Designing a minibinder against a Streptomyces DUF2690 domain-containing protein

This site asked a binder to cover a surface of mixed chemistry: strands rich in threonine and small nonpolar side chains, with charged residues among them and a tryptophan and polar groups in nearby loops. The target was a DUF2690 domain-containing protein from Streptomyces, possibly just one domain of it. All structures were predicted, and every binding outcome was computed from them rather than measured.

Target sequence: MRMISTAVATLALAASSLIPATHTTAPHTSAKAPLPTCKGLTCNGLTPEEGGCADNADTLDSRTLGSARVELRYKAACRAAWVRVHGPVGTVGTVANTANPQNTYETRIDRGSDAHSRMVNDMDLKAAACMTVPGAGTVCTDWK

Starting binder: MTKEEAKELAKKMTKEELMRALPRLALKIPFLELNNKGGELKKQIKELKETHDAFSKAADKKPN

Folding the sequences together gives this model.
């Protein structure tokens, strides 16, 4: 009979001390938001990433069309808005503000299932977003 | 533009061009409606709605 019960317990404790997964899963670095590089007017034409506005943005309004969705996205630290669309390839979104309602920026889903646009100034303005889905039609948020 | 002019223009447009135009047209309509004091923009709103409808129907018929 092998006297391995003590040795097995010791090896099991050593193996248990190798539970690095608890320490390797601890980094919630997303809790630290990047600093904005633009505000209001200076955000016009930047991507949310370029402006430091992308992380933890708000959705001011949204609409659905079937399984597709349009979101009016906003980052308060940037005072800027953009459109995000979710849907099939070919879905197109646009965003504008009340200073230039001529549809300032657009996006299209070319791959995968979502896309987002460059930002518009939303400091002391309202913005709105619209989406057209191939074969399904068009829907718009309110102006917020 | 008139409804018939919009239909003729849509025939000349690709699906990609129509799909890009549609959300821009749709965004303008509610903006004009909010600013339509006394009905002064009624014709413009009507023509935009007709253009959007014509482009939407045409886009559904176009190949990718």
């Amino acid at each position: 009979m092998r006297m391995i019960s003590t040795a097995v317990a010791t090896l099991a404790l050593a193996a248990s001390s190798l539970i690095p997964a608890t320490h390797t899963t601890a980094p919630h670095t997303s809790a630290k938001a990047p600093l904005p590089t633009c505000k209001g007017l200076t955000c016009n034409g930047l991507t949310p990433e370029e402006g430091g506005c992308a992380d933890n943005a708000d959705t001011l309004d949204s609409r659905t069309l079937g399984s597709a969705r349009v979101e009016l996205r906003y980052k308060a630290a940037c005072r800027a808005a953009w459109v995000r669309v979710h849907g099939p390839v070919g879905t197109v979104g646009t965003v504008a503000n009340t200073a230039n309602p001529q549809n300032t920026y657009e996006t299209r889903i070319d791959r995968g299932s979502d896309a987002h646009s460059r930002m518009v100034n939303d400091m002391d303005l309202k913005a709105a977003a619209c989406m057209t889905v191939p074969g399904a039609g068009t829907v718009c948020t309110d102006w917020k | 533009m008139t409804k018939e002019e919009a239909k003729e223009l849509a025939k000349k447009m690709t699906k990609e061009e129509l799909m890009r135009a549609l959300p821009r047209l749709a965004l303008k309509i509610p903006f004009l409606e909010l600013n339509n004091k006394g009905g002064e923009l009624k014709k413009q709103i009507k023509e935009l709605k007709e253009t959007h409808d014509a482009f939407s129907k045409a886009a559904d018929k176009k190949p990718n």

The 64-residue binder lay against the target mainly through helix 2. Each trial mutated the parent sequence, meaning the best design so far. Below, residues numbered up to 64 are the binder's, and higher numbers are the target's.

Trial 1. R24→F replaced a helix 2 arginine that grazed the target's T94 and E106. With this variant, binding was expected to fall sharply relative to the parent sequence. No reliable pose emerged. An aromatic ring may have suited these polar neighbours poorly.

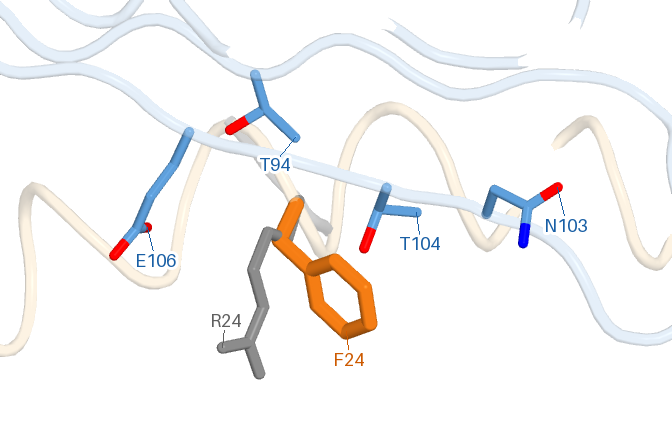
R24→F near the target's T94, N103, T104 and E106, with the old side chain gray, the new one orange and target residues blue. The close-ups each come from a single predicted structure, whose polar contacts are dashed; the text goes by what most predictions agree on, which may be fewer bonds.

Trial 2. M19→V and R20→D altered helix 2, where M19 rested on the target's T132, V133 and P134, and R20 formed a salt bridge with E106. The pair was predicted to be highly detrimental to binding. The binder could not be placed with confidence. Aspartate might have repelled E106, though the shorter valine could also have contributed.

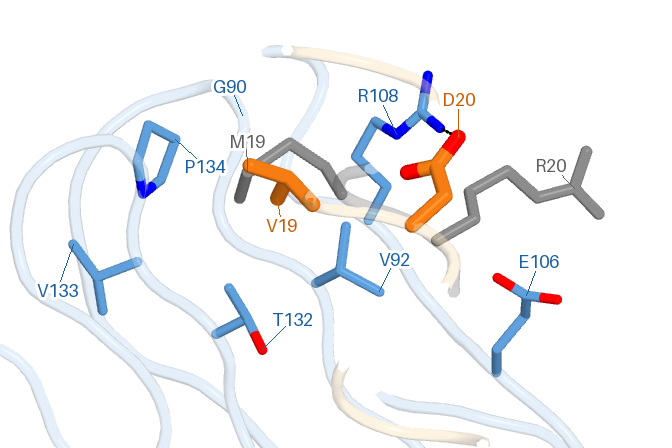
M19→V and R20→D with the target's V92, E106, R108 and T132 to P134.

Trial 3. L41→Y and H52→F changed helix 3, where L41 had no lasting target contact and H52 hydrogen-bonded to T138. Under these mutations, predicted binding was better, and both entered the parent sequence. F52 packed on T138, Y41 made no steady contact, and R24 gained a salt bridge to E106. Phenylalanine may have suited the threonine's methyl group, but neither mutation was tested alone.

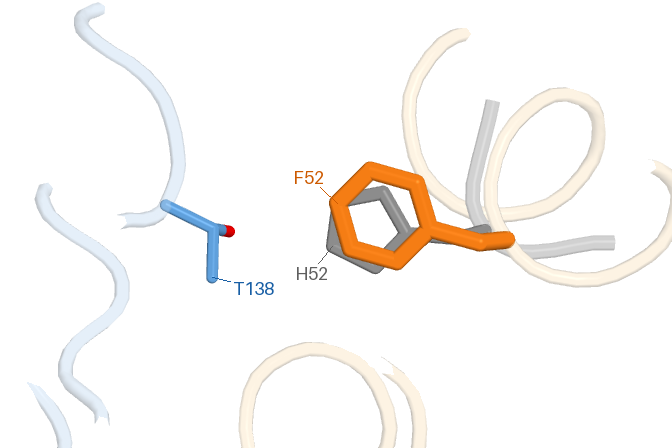
H52→F beside the target's T138.

Trial 4. P23→N and R24→V replaced a proline nestled against the target's V92, T94 and C130 to T132, and an arginine engaging T94, T104 and E106. Binding was expected to drop steeply. The model found no dependable pose. The pair removed both a compact nonpolar surface and polar bonds, and either loss could have mattered.

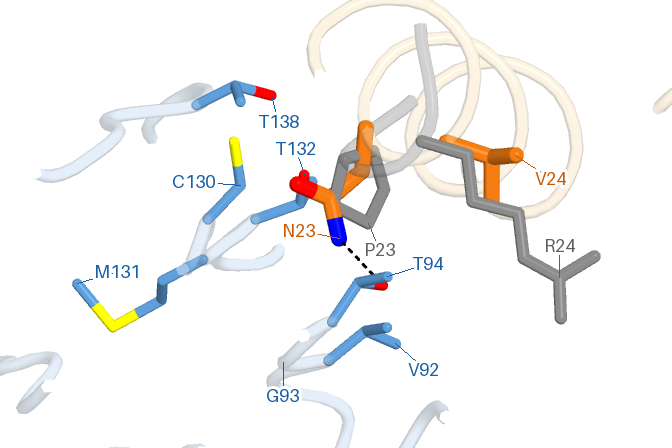
P23→N and R24→V near the target's V92 to T94 and C130 to T132.

Trial 5. K28→R and F31→Q changed helix 2, where K28 lay against the target's Q102 and F31 covered T98, P101 and W143. In the prediction, they were very harmful to binding. R28 only brushed Q102, while Q31 hydrogen-bonded to Q102 and the A99 backbone. Those bonds perhaps could not repay the lost aromatic packing, although R28 may have shared responsibility.

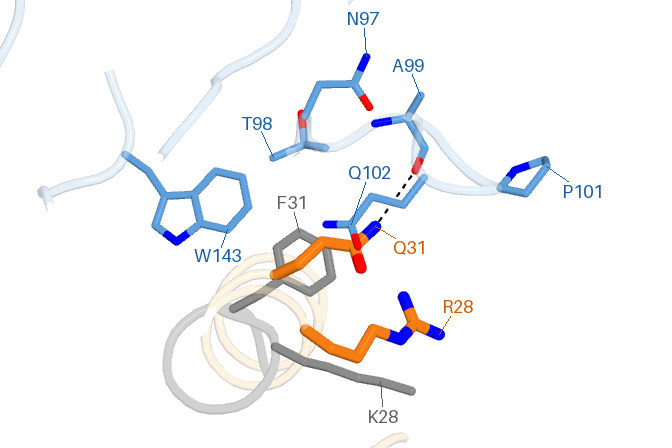
K28→R and F31→Q with the target's T98, A99, P101, Q102 and W143.

Trial 6. L32→M altered a helix 2 residue with no persistent target contact. Modelled binding was essentially unaffected, and the parent sequence was retained. Methionine likewise stayed clear of the target, which probably explained the indifference.

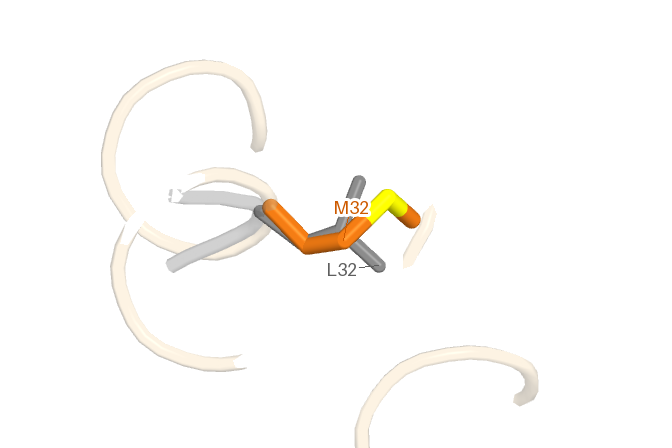
L32→M, with no target residue close enough to draw.

Trial 7. M19→Q and P23→F replaced the methionine on the target's T132 and P134 and the proline in the middle of the strands. Binding was expected to decrease greatly. No convincing complex formed in the model. Phenylalanine may have been too bulky for the proline's place, and glutamine too polar for the methionine's.

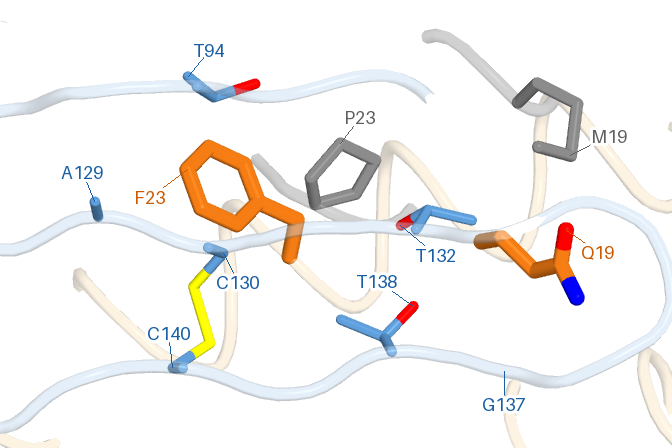
M19→Q and P23→F near the target's T94, C130, T132, T138 and C140.

Trial 8. K28→L and N36→D replaced the lysine on the target's Q102 and a loop asparagine with no steady contact. The pair was predicted to be strongly beneficial, and both were carried forward. L28 packed on P101 and Q102, while D36 remained off the interface. R24 traded its E106 salt bridge for a hydrogen bond to the Q102 backbone. Nonpolar cover for this target loop was a plausible cause, though D36's share was unknown.

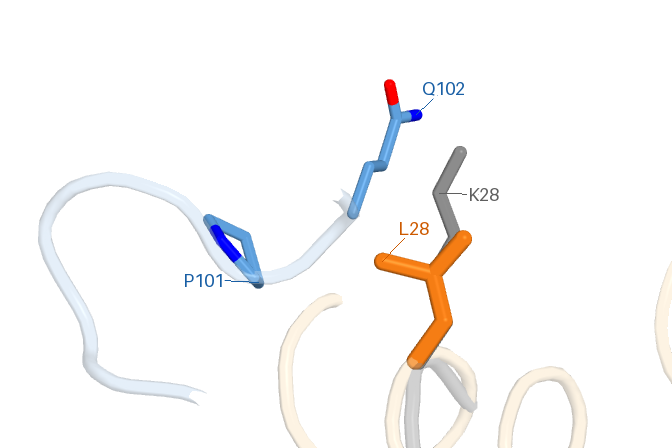
K28→L beside the target's P101 and Q102.

Trial 9. F31→M and F52→W changed the rings lying on the target's T98, P101 and W143, and on T138, respectively. Computed binding was much worse. M31 kept T98 and W143 but exchanged P101 for Q102, and W52 still touched T138. R24 and L28 lost their Q102 contacts. As in trial 5, removing the ring at 31 may have been costly, but again it was not the only change.

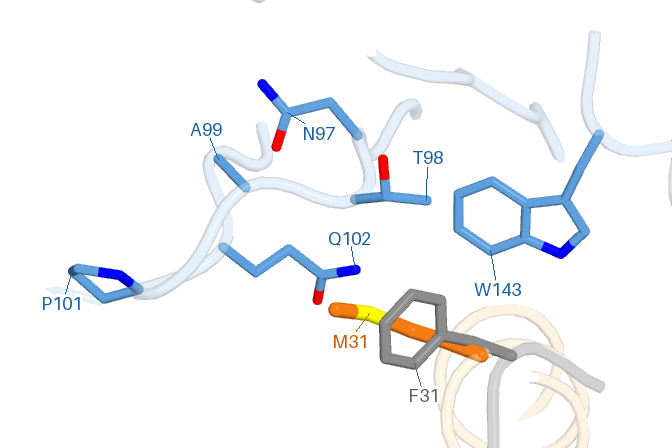
F31→M with the target's T98, P101, Q102 and W143.

Trial 10. R24→V, this time alone, removed the arginine bonded to the target's Q102 backbone. Binding was expected to weaken markedly. Valine scarcely reached T94, and P23 and L27 lost some of their packing. Since phenylalanine had also fared badly, this position seemed to need a long hydrogen-bond donor.

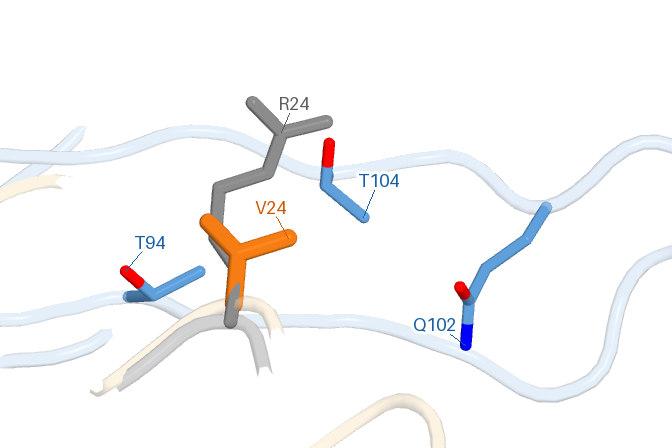
R24→V near the target's T94, Q102 and T104.

Trial 11. R20→Q and P30→D replaced the arginine paired with the target's E106 and a helix 2 proline that skimmed W143. Together they were predicted to be severely detrimental. The binder's placement became uncertain. Loss of the salt bridge would fit trial 2 as well, but a new charge beside W143 could also have hurt.

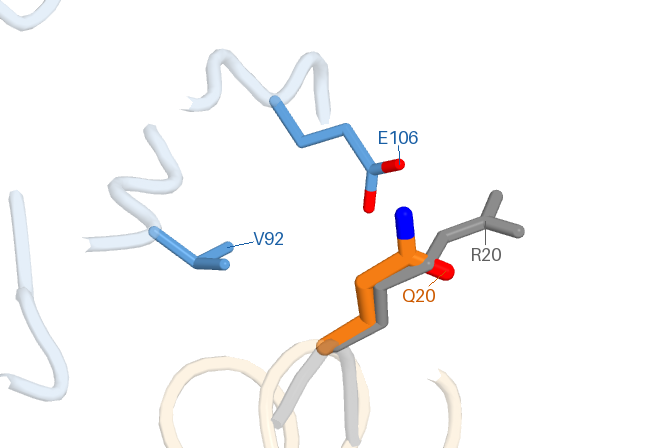
R20→Q, laid onto the parent's pose, with the target's V92 and E106.

Trial 12. P23→E and L27→F changed the centre of helix 2, where P23 met the target's T94 and C130 to T132, and L27 met V95, A96, C130 and W143. Predicted binding was far worse. No trustworthy pose was obtained. Burying a charge or crowding the strands with a ring could each have been responsible.

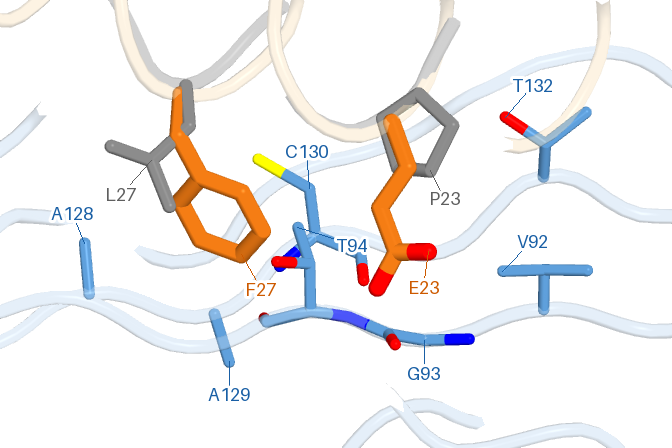
P23→E and L27→F, laid onto the parent's pose, near the target's V92 to T94, C130 and T132.

Trial 13. R24→Y and A26→M replaced the arginine bonded to the target's Q102 backbone and a helix 2 alanine just within reach of C130, T138 and C140. Binding was expected to decline substantially. The model settled on no firm arrangement. Given the earlier trials, losing R24 might have sufficed, so methionine's effect remained unclear.

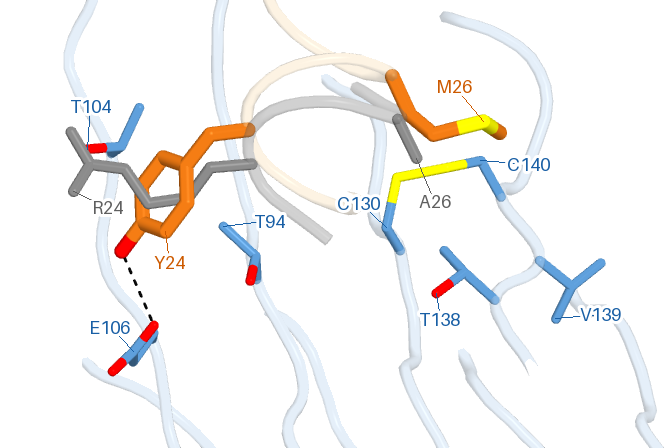
R24→Y and A26→M with the target's T94, T104, E106, C130, T138 and C140.

Trial 14. E16→K reversed the charge of a helix 2 residue salt-bridged to the target's R108. It was predicted to be about neutral for binding and was not adopted. K16 sat near the like-charged R108, and P23 regained V92. The bridge apparently contributed little, perhaps because it lay at the interface's wet edge.

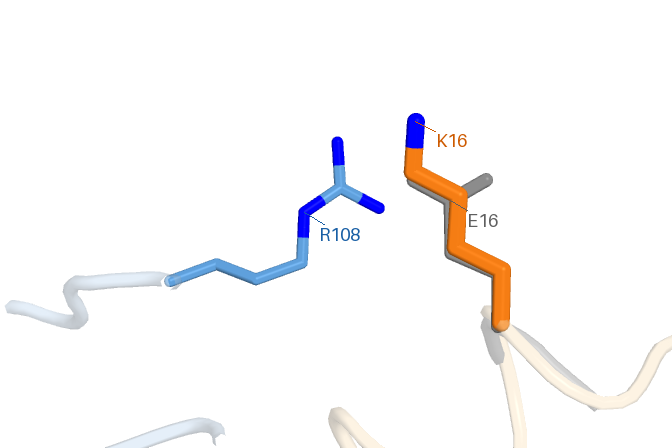
E16→K beside the target's R108.

Trial 15. P30→S replaced the proline that lightly touched the target's W143. Modelled binding was better, and S30 joined the parent sequence. Serine hydrogen-bonded to W143, while P23 picked up V92 and L28 lost P101. The new bond probably helped. Removing proline may also have eased the helix, though aspartate here, paired with R20→Q, had brought no visible benefit.

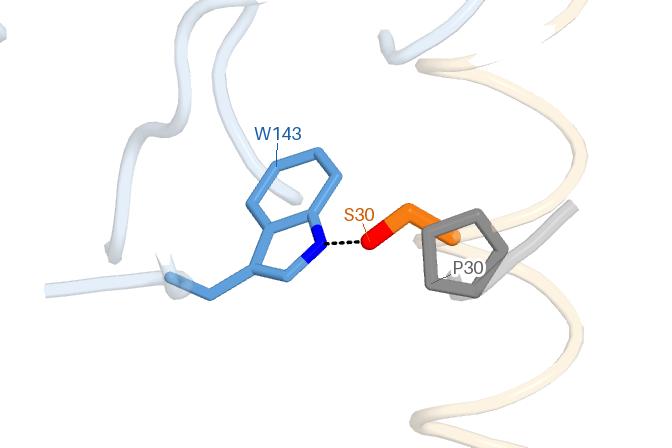
P30→S beside the target's W143.

Trial 16. E16→K and F31→Y changed the partner of the target's R108 and the ring over T98, P101 and W143. Binding was expected to stay roughly level, so neither was kept. K16 again faced R108, and Y31 preserved phenylalanine's contacts. An aromatic ring seemed sufficient, with no evident gain from the hydroxyl.

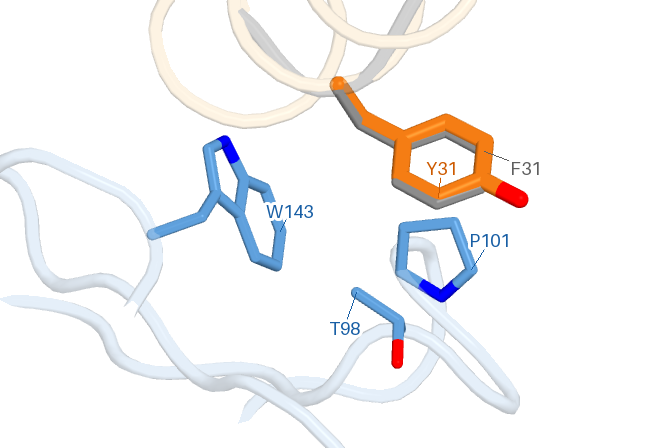
F31→Y with the target's T98, P101 and W143.

Trial 17. L27→I and L28→E replaced one leucine on the target's T94 to A96, C130 and W143, and another on Q102. The pair was predicted to be roughly neutral, and the parent sequence stood. The pose shifted: I27 added A128 and A129, E28 hardly met Q102, R24 hydrogen-bonded to Q102, and the P23–T94 and F31–P101 contacts disappeared. Gains and losses may have cancelled.

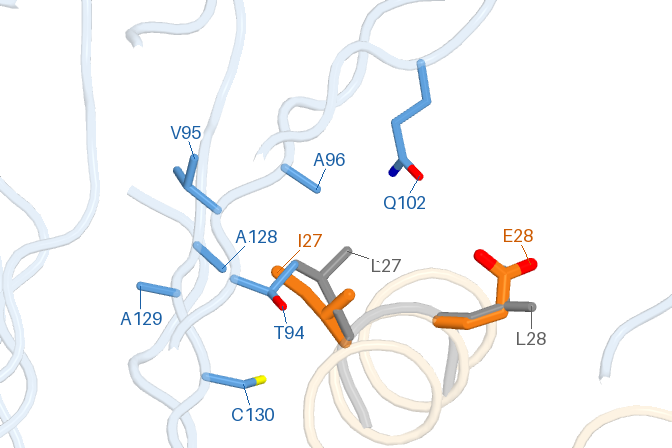
L27→I and L28→E, with the old binder laid onto the new pose, near the target's T94 to A96, Q102 and A128 to C130.

The best design came from trial 15 and carried K28→L, P30→S, N36→D, L41→Y and H52→F. It was predicted to bind far better than the starting design, with a confidently modelled interface.

Final binder: MTKEEAKELAKKMTKEELMRALPRLALLISFLELNDKGGEYKKQIKELKETFDAFSKAADKKPN

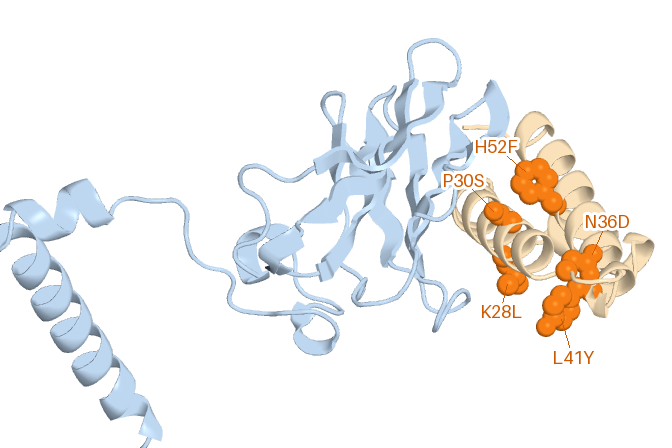
The final complex, with the target pale blue, the binder pale orange and side chains that differ from the start as orange spheres.

The predictions favored a compact nonpolar core on the target's strands: binder P23 against V92, T94 and C130 to T132, and leucine or isoleucine at 27, flanked by M19, L22 and A26. Around the target's W143 they favored serine at 30 and an aromatic ring at 31, with L34 alongside. Arginine at 24, bonded to the target's Q102 backbone and T104, was the best-supported requirement. Arginine at 20 facing E106, leucine at 28 on Q102 and phenylalanine at 52 on T138 were also favored, though only on evidence from paired mutations. Positions 16 and 32 tolerated the changes tried. The predictions argued against replacing R24 and, less directly, against polar or bulky residues at 23, a large ring at 27, and losing either the ring at 31 or the positive charge at 20.